# Designing a minibinder against rhodniin

The target is the thrombin inhibitor rhodniin, from Rhodnius prolixus.

Target sequence: EGGEPCACPHALHRVCGSDGETYSNPCTLNCAKFNGKPELVKVHDGPCEPDEDEDVCQECDGDEYKPVCGSDDITYDNNCRLECASISSSPGVELKHEGPCRT

Starting binder sequence: SNMSFKEKFRMMKRFLNRLYVLIYQGRGDEAVKEVLKFAKNFSKSDLKLFIFLLSKFIKKLPKKNAKYAKKFKKELKKLKARL

Backbone model:
Amino acid sequence: EGGEPCACPHALHRVCGSDGETYSNPCTLNCAKFNGKPELVKVHDGPCEPDEDEDVCQECDGDEYKPVCGSDDITYDNNCRLECASISSSPGVELKHEGPCRT
Amino acid sequence: SNMSFKEKFRMMKRFLNRLYVLIYQGRGDEAVKEVLKFAKNFSKSDLKLFIFLLSKFIKKLPKKNAKYAKKFKKELKKLKARL
């Protein structure tokens, strides 16, 4: 209920402000903007820091399905998923070729 | 003594948020210079993670900041050369 002067809803839709603070929703960010931080803007959706359970490969969650074959002979849904695997679950995997791996 | 992968991921996301803040404050050229300083002593594994995240950061920059996207791409290229 941090929105007394602004009467913001309790809906949780965290956003990261340009002041480095996480706001519970866009309304609370706008409240802070109009109550002393006139240059404050949203820099991205979600908190400024990743959630405890956030996986780095979630950065790929908007990418198009365009399968590629990795050097590990695993087919990845797109190049983003291959790159993410190379830094996490399959260190050092590289693009072998576009399209799914051959049988 | 060494940070976990998850702690490194959080640290790098916090840094990238600071770059957004600098850009919105009109200090975008300063933000570009901070990239190499931040990554100065990164291991190759840290560089790979950072390069992945920086690539996504650059793609998410608003069109009004296109000149900074180009400058960040130059820094990204220098980081990739260290691999």
């Amino acid at each position: 209920e941090g929105g007394e002067p602004c009467a913001c809803p309790h809906a949780l839709h965290r956003v990261c402000g340009s002041d480095g603070e996480t706001y519970s929703n866009p309304c609370t960010l706008n409240c802070a903007k109009f109550n002393g931080k006139p240059e404050l803007v949203k820099v991205h959706d979600g908190p400024c820091e990743p959630d405890e359970d956030e996986d780095v490969c979630q950065e790929c969650d908007g990418d198009e399905y365009k399968p590629v074959c990795g050097s590990d002979d695993i087919t990845y849904d797109n190049n983003c998923r291959l790159e993410c695997a190379s830094i996490s679950s399959s260190p050092g995997v590289e693009l072998k070729h576009e399209g799914p791996c051959r049988t | 003594s060494n940070m976990s992968f998850k702690e490194k991921f959080r640290m790098m996301k916090r840094f990238l948020n600071r770059l957004y803040v600098l850009i919105y404050q009109g200090r975008g050229d300063e933000a570009v210079k901070e990239v190499l300083k931040f990554a100065k002593n990164f291991s190759k594994s840290d560089l790979k993670l950072f390069i992945f995240l920086l690539s996504k950061f650059i793609k998410k920059l608003p069109k009004k900041n296109a000149k900074y996207a180009k400058k960040f791409k130059k820094e990204l290229k220098k980081l990739k050369a260290r691999l």

Every structure and binding outcome here is a computational prediction, not a measurement.

## Round 1

Problem: Would mutating the binder's Tyr20 to Val and Lys48 to Trp disrupt binding?

Solution: Yes, predicted binding weakens, so the starting design remains the reference. Position 20, in helix 1, still rests against target Val43, and position 48, in helix 3, still only grazes target Ile87. Elsewhere, binder Lys6 loses its hydrogen bond to the backbone of target Glu52. Neither mutation can be blamed alone.

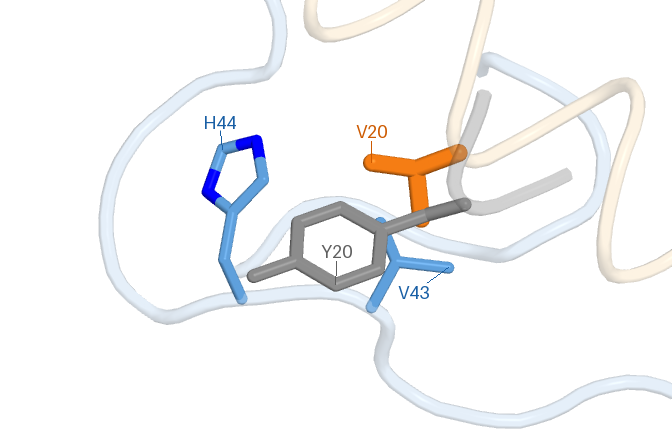
Tyr20 to Val near target Val43 and His44, with the old side chain gray, the new one orange and target residues blue. Each close-up shows one of several predicted models, with close polar atoms joined by dashes; a bond that most other predictions lack is treated as absent in the text.

## Round 2

Problem: Would a binder with Lys13 mutated to Arg outcompete the reference?

Solution: Plausibly not; they look evenly matched, and the reference stays. In helix 1, Arg13 trades lysine's salt bridge with target Glu59 for one with Glu54 and hydrogen-bonds to target His44 and the Pro47 backbone. Packing lost farther along the helix may offset these gains.

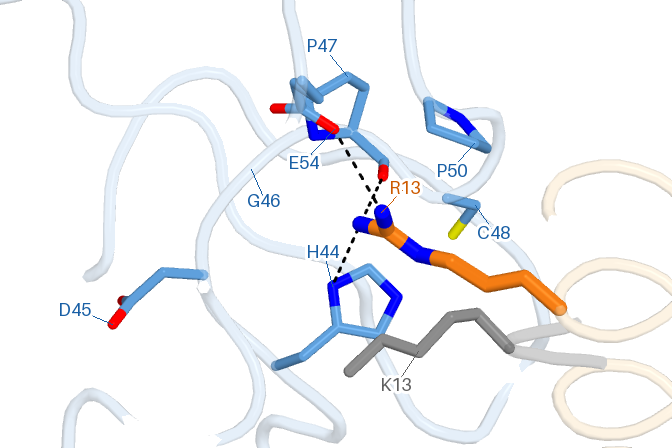
Lys13 to Arg near target His44, Pro47, Pro50 and Glu54.

## Round 3

Problem: After mutating binder Arg10 to Tyr and Tyr24 to Glu, does binding go down?

Solution: No, it is predicted to stay level, and neither helix 1 mutation is kept. Tyr10 retains arginine's contact with target Pro50 and adds hydrogen bonds to the target backbone at Asp51 and Glu52. Binder Glu24 touches target Val41, as tyrosine does. The added bonds bring no evident net benefit.

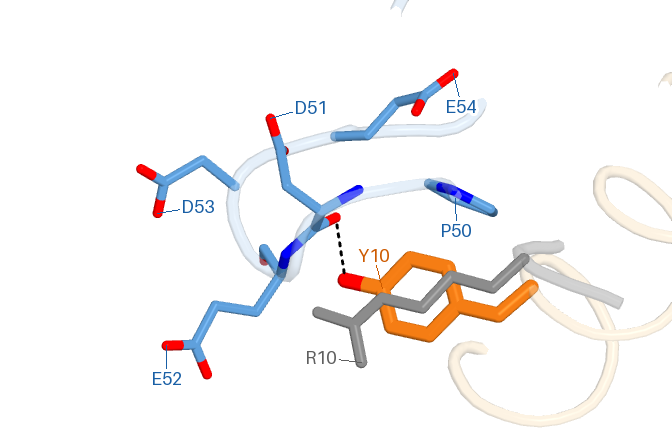
Arg10 to Tyr near target Pro50, Asp51 and Glu52.

## Round 4

Problem: Is complex formation favoured or disfavoured by mutating binder Arg10 to Val?

Solution: Neither, in the model, so the reference stands. Valine keeps the contact with target Pro50 and also meets Glu49, suggesting that this position needs neither length nor positive charge.

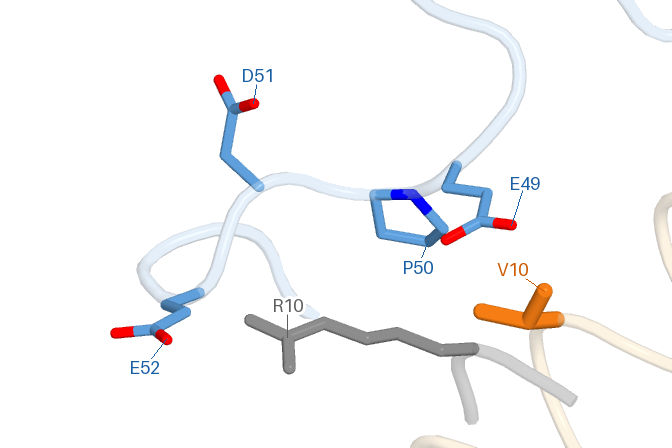
Arg10 to Val near target Glu49 and Pro50.

## Round 5

Problem: Does mutating binder Arg10 to Glu damage binding?

Solution: It does; computed binding suffers, and Arg10 stays. Glutamate still touches target Pro50, but binder Arg14 loses its salt bridge with target Glu49. Since uncharged replacements are tolerated, the likely cause is repulsion from this acidic target loop.

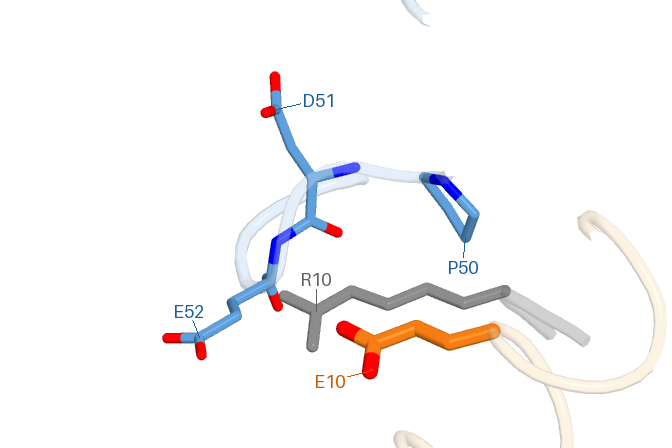
Arg10 to Glu near target Pro50, Asp51 and Glu52.

## Round 6

Problem: What's the verdict on mutating binder Phe9 to Tyr and Arg14 to His?

Solution: Neutral. Predicted binding is unchanged, as is the reference. In helix 1, Tyr9 preserves the ring's packing against target Pro50 and Val56 and adds hydrogen bonds to Glu54 and Glu59. Binder His14 gives up arginine's salt bridge with target Glu49, so gain and loss may cancel.

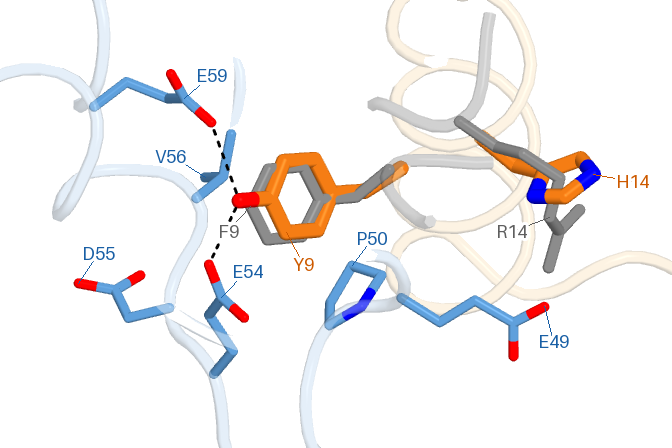
Phe9 to Tyr and Arg14 to His near target Glu49, Pro50, Glu54, Val56 and Glu59.

## Round 7

Problem: Would mutating binder Phe5 to Leu disrupt binding?

Solution: No, it is predicted to enhance binding, and this variant becomes the reference. The helix 1 side chain shifts from target Val56 to Ser88, while binder Leu49 gains contact with target Ile87. A smaller hydrophobic residue may let the neighbouring surfaces fit together better.

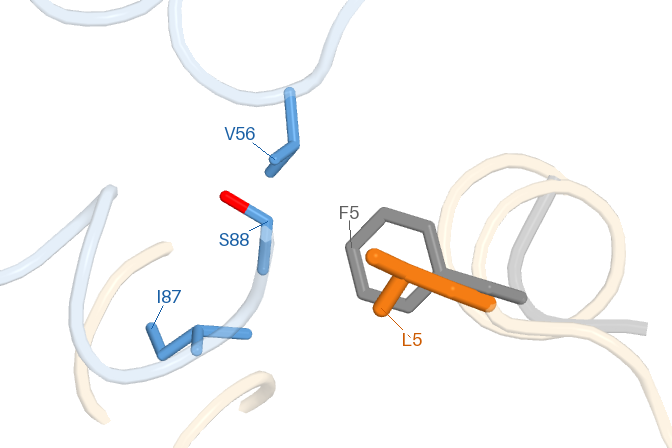
Phe5 to Leu near target Val56, Ile87 and Ser88.

## Round 8

Problem: Would a binder with Lys60 mutated to Arg outcompete the new reference?

Solution: Plausibly not; the models look evenly matched, and the mutation is set aside. In helix 3, Arg60 keeps the salt bridge with target Glu59 and adds a hydrogen bond to its backbone. Other binder residues lose packing against target Glu59, Cys80 and Cys84, perhaps cancelling the gain.

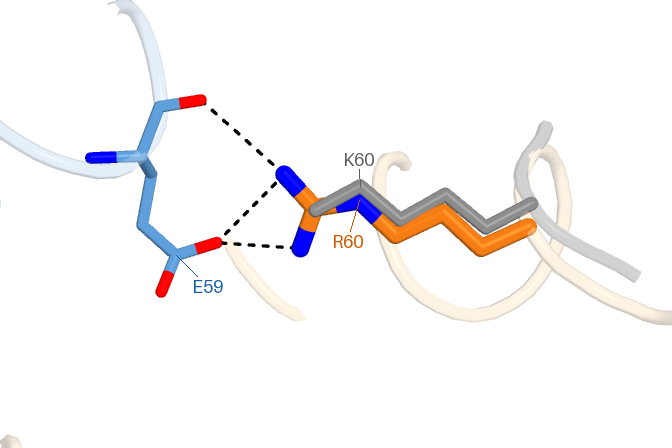
Lys60 to Arg near target Glu59.

## Round 9

Problem: After mutating binder Lys56 to Arg, does binding go down?

Solution: No, predicted binding goes up slightly, and Arg56 joins Leu5 in the reference. Like lysine, this helix 3 arginine forms a salt bridge with target Asp63 and lies against Cys80. It also hydrogen-bonds to the backbone of target Glu59, which may explain the small gain.

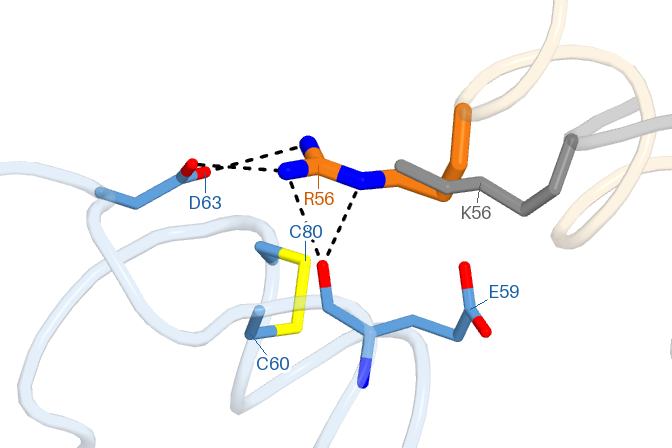
Lys56 to Arg near target Glu59, Asp63 and Cys80.

## Round 10

Problem: Is complex formation favoured or disfavoured by mutating binder Phe9 to Tyr and Lys13 to Arg?

Solution: Neither; modelled formation is unaffected, and the reference holds. Tyr9 keeps the packing against target Pro50, Asp55 and Val56 and adds a hydrogen bond to Glu59. Binder Arg13 preserves lysine's salt bridge to that glutamate. Both seem largely to repeat their predecessors' work.

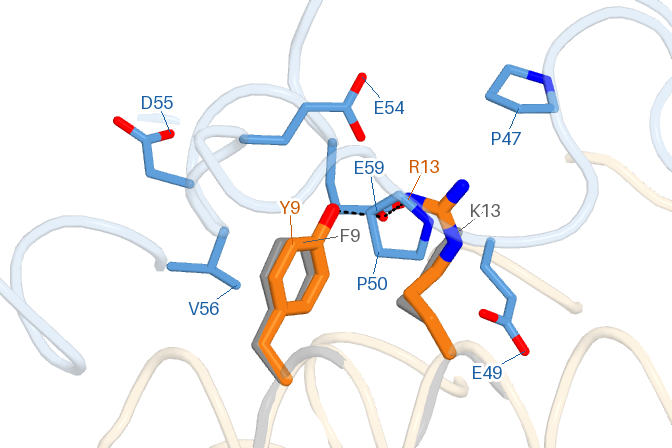
Phe9 to Tyr and Lys13 to Arg near target Pro50, Val56 and Glu59, with the old binder laid onto the new pose.

## Round 11

Problem: Does mutating binder Phe9 to Trp and Lys59 to Arg damage binding?

Solution: It doesn't; predicted binding is stable, though neither mutation is adopted. Trp9 still covers target Pro50, Asp55 and Val56 and gains a hydrogen bond to target Glu59, so a larger ring appears to fit. Binder position 59, in helix 3, goes from brushing target Asp63 to having no consistent contact.

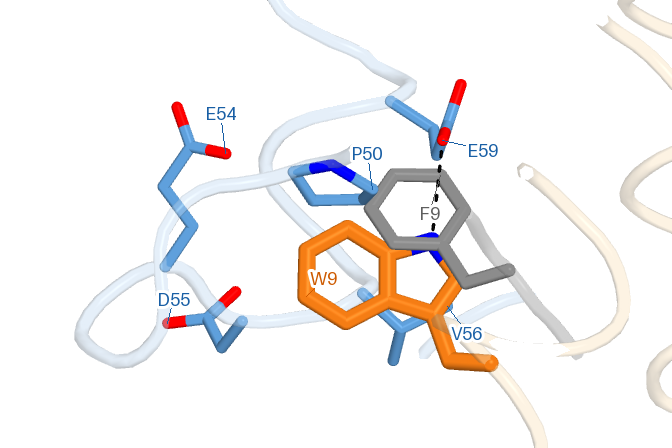
Phe9 to Trp near target Pro50, Asp55, Val56 and Glu59.

## Round 12

Problem: What's the verdict on mutating binder Arg56 to Tyr?

Solution: Unfavourable, with far weaker predicted binding, so Arg56 stays. Tyrosine still touches target Cys80, but a hydrogen bond replaces the salt bridge to target Asp63, and the bond to the Glu59 backbone disappears. Since lysine and arginine both serve here, positive charge probably matters.

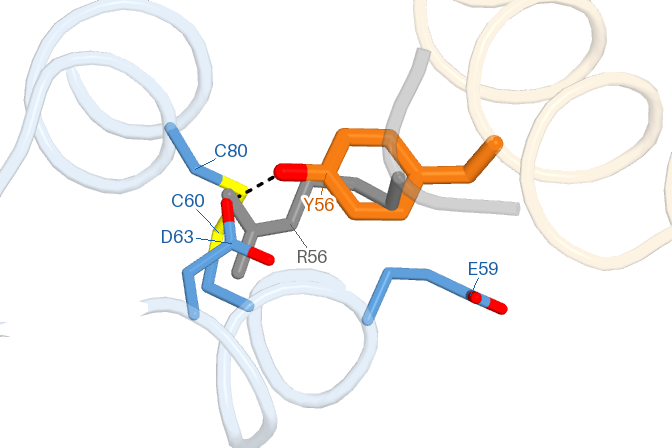
Arg56 to Tyr near target Glu59, Asp63 and Cys80.

## Round 13

Problem: Would mutating binder Phe9 to Arg and Lys48 to Ala disrupt binding?

Solution: Yes, modelled binding is severely disrupted, and both are dropped. Arg9 gains salt bridges with target Glu54 and Glu59 but loses the packing against Asp55, while binder Leu5 leaves target Ser88. Binder position 48 remains at the fringe, near target Ile87. Losing the aromatic ring is a plausible cause, although Ala48 also removes a positive charge and may contribute.

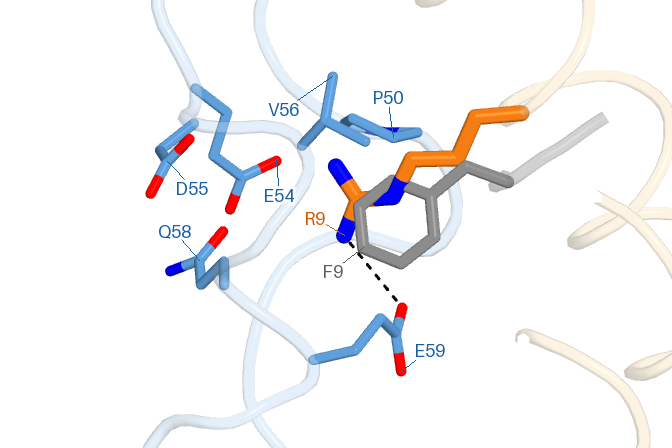
Phe9 to Arg near target Pro50, Glu54, Asp55, Val56 and Glu59.

## Round 14

Problem: Would a binder with Phe52 mutated to Met outcompete the reference?

Solution: No, it is expected to lose by a wide margin, so Phe52 stays. From helix 3, the ring nestles among target Val56, Glu59, Cys60, Cys80, Glu83, Cys84 and Ile87. Methionine retains only Cys84 and Ile87, suggesting that a slender, flexible chain cannot fill this site between the target's helices.

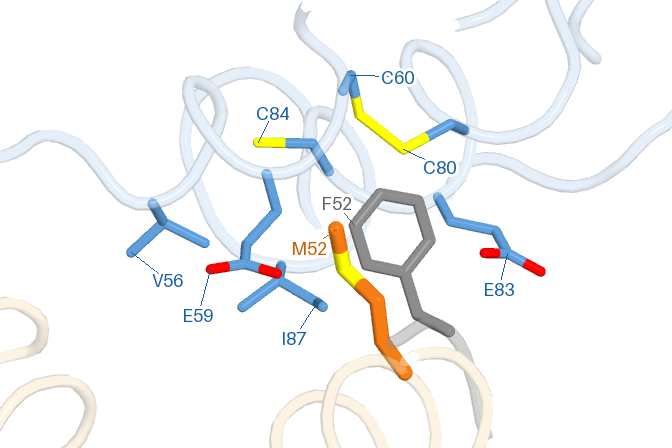
Phe52 to Met near target Val56, Cys60, Cys80, Cys84 and Ile87.

## Round 15

Problem: After mutating binder Lys60 to Arg and Asn65 to Asp, does binding go down?

Solution: No, it is predicted to go up instead, and both mutations enter the reference. Arg60 keeps the salt bridge with target Glu59, adds a bond to its backbone and now leans against target Val43 and His44. Binder position 65, in a loop, has no lasting target contact before or after. Arg60 alone is neutral in round 8, so the gain may depend on Asp65, on the Arg56 acquired since, or on both.

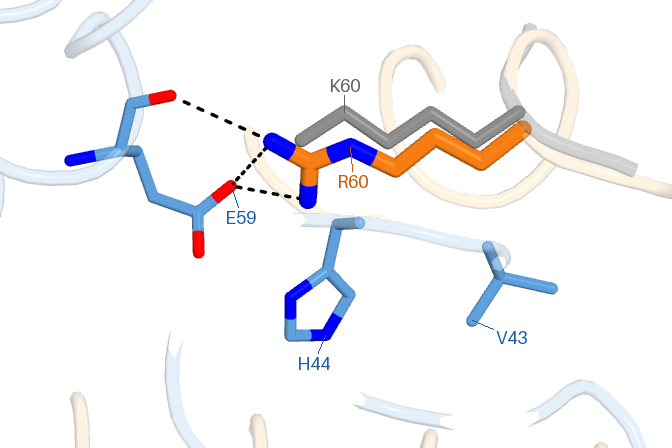
Lys60 to Arg near target Val43, His44 and Glu59, with the old binder laid onto the new pose.

## What the predictions favour

The best design carries Phe5 to Leu, Lys56 to Arg, Lys60 to Arg and Asn65 to Asp. It is predicted to bind far better than the starting design, with a confidently modelled interface.

Final binder sequence: SNMSLKEKFRMMKRFLNRLYVLIYQGRGDEAVKEVLKFAKNFSKSDLKLFIFLLSRFIKRLPKKDAKYAKKFKKELKKLKARL

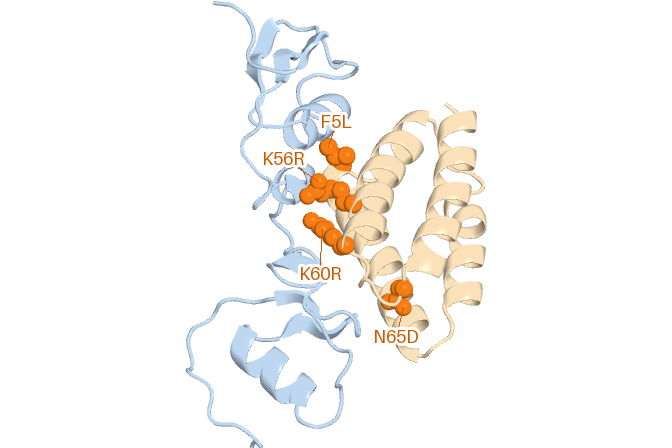
The final complex, with the target pale blue, the binder pale orange and the mutated side chains as orange spheres.

The predictions favour hydrophobic anchors flanked by positive charges. On binder helix 3, that means phenylalanine at 52 to fit between the target's helices and a positive residue at 56, with a slight edge for arginine, to pair with target Asp63. Binder Arg60 engages target Glu59 and is favoured in the company of binder Arg56 and Asp65.

On binder helix 1, the models prefer leucine to phenylalanine at 5 and appear to want an aromatic ring at 9, over target Pro50 and Val56. Position 13 accepts lysine or arginine, and position 10 tolerates arginine, valine or tyrosine.

The changes to avoid are a negative charge at binder position 10, loss of the charge at 56, and loss of the ring at 52 or, probably, at 9. Combining binder Val20 with Trp48 is also disfavoured. Extra hydrogen bonds or salt bridges do not reliably improve predicted binding, especially when existing packing is lost.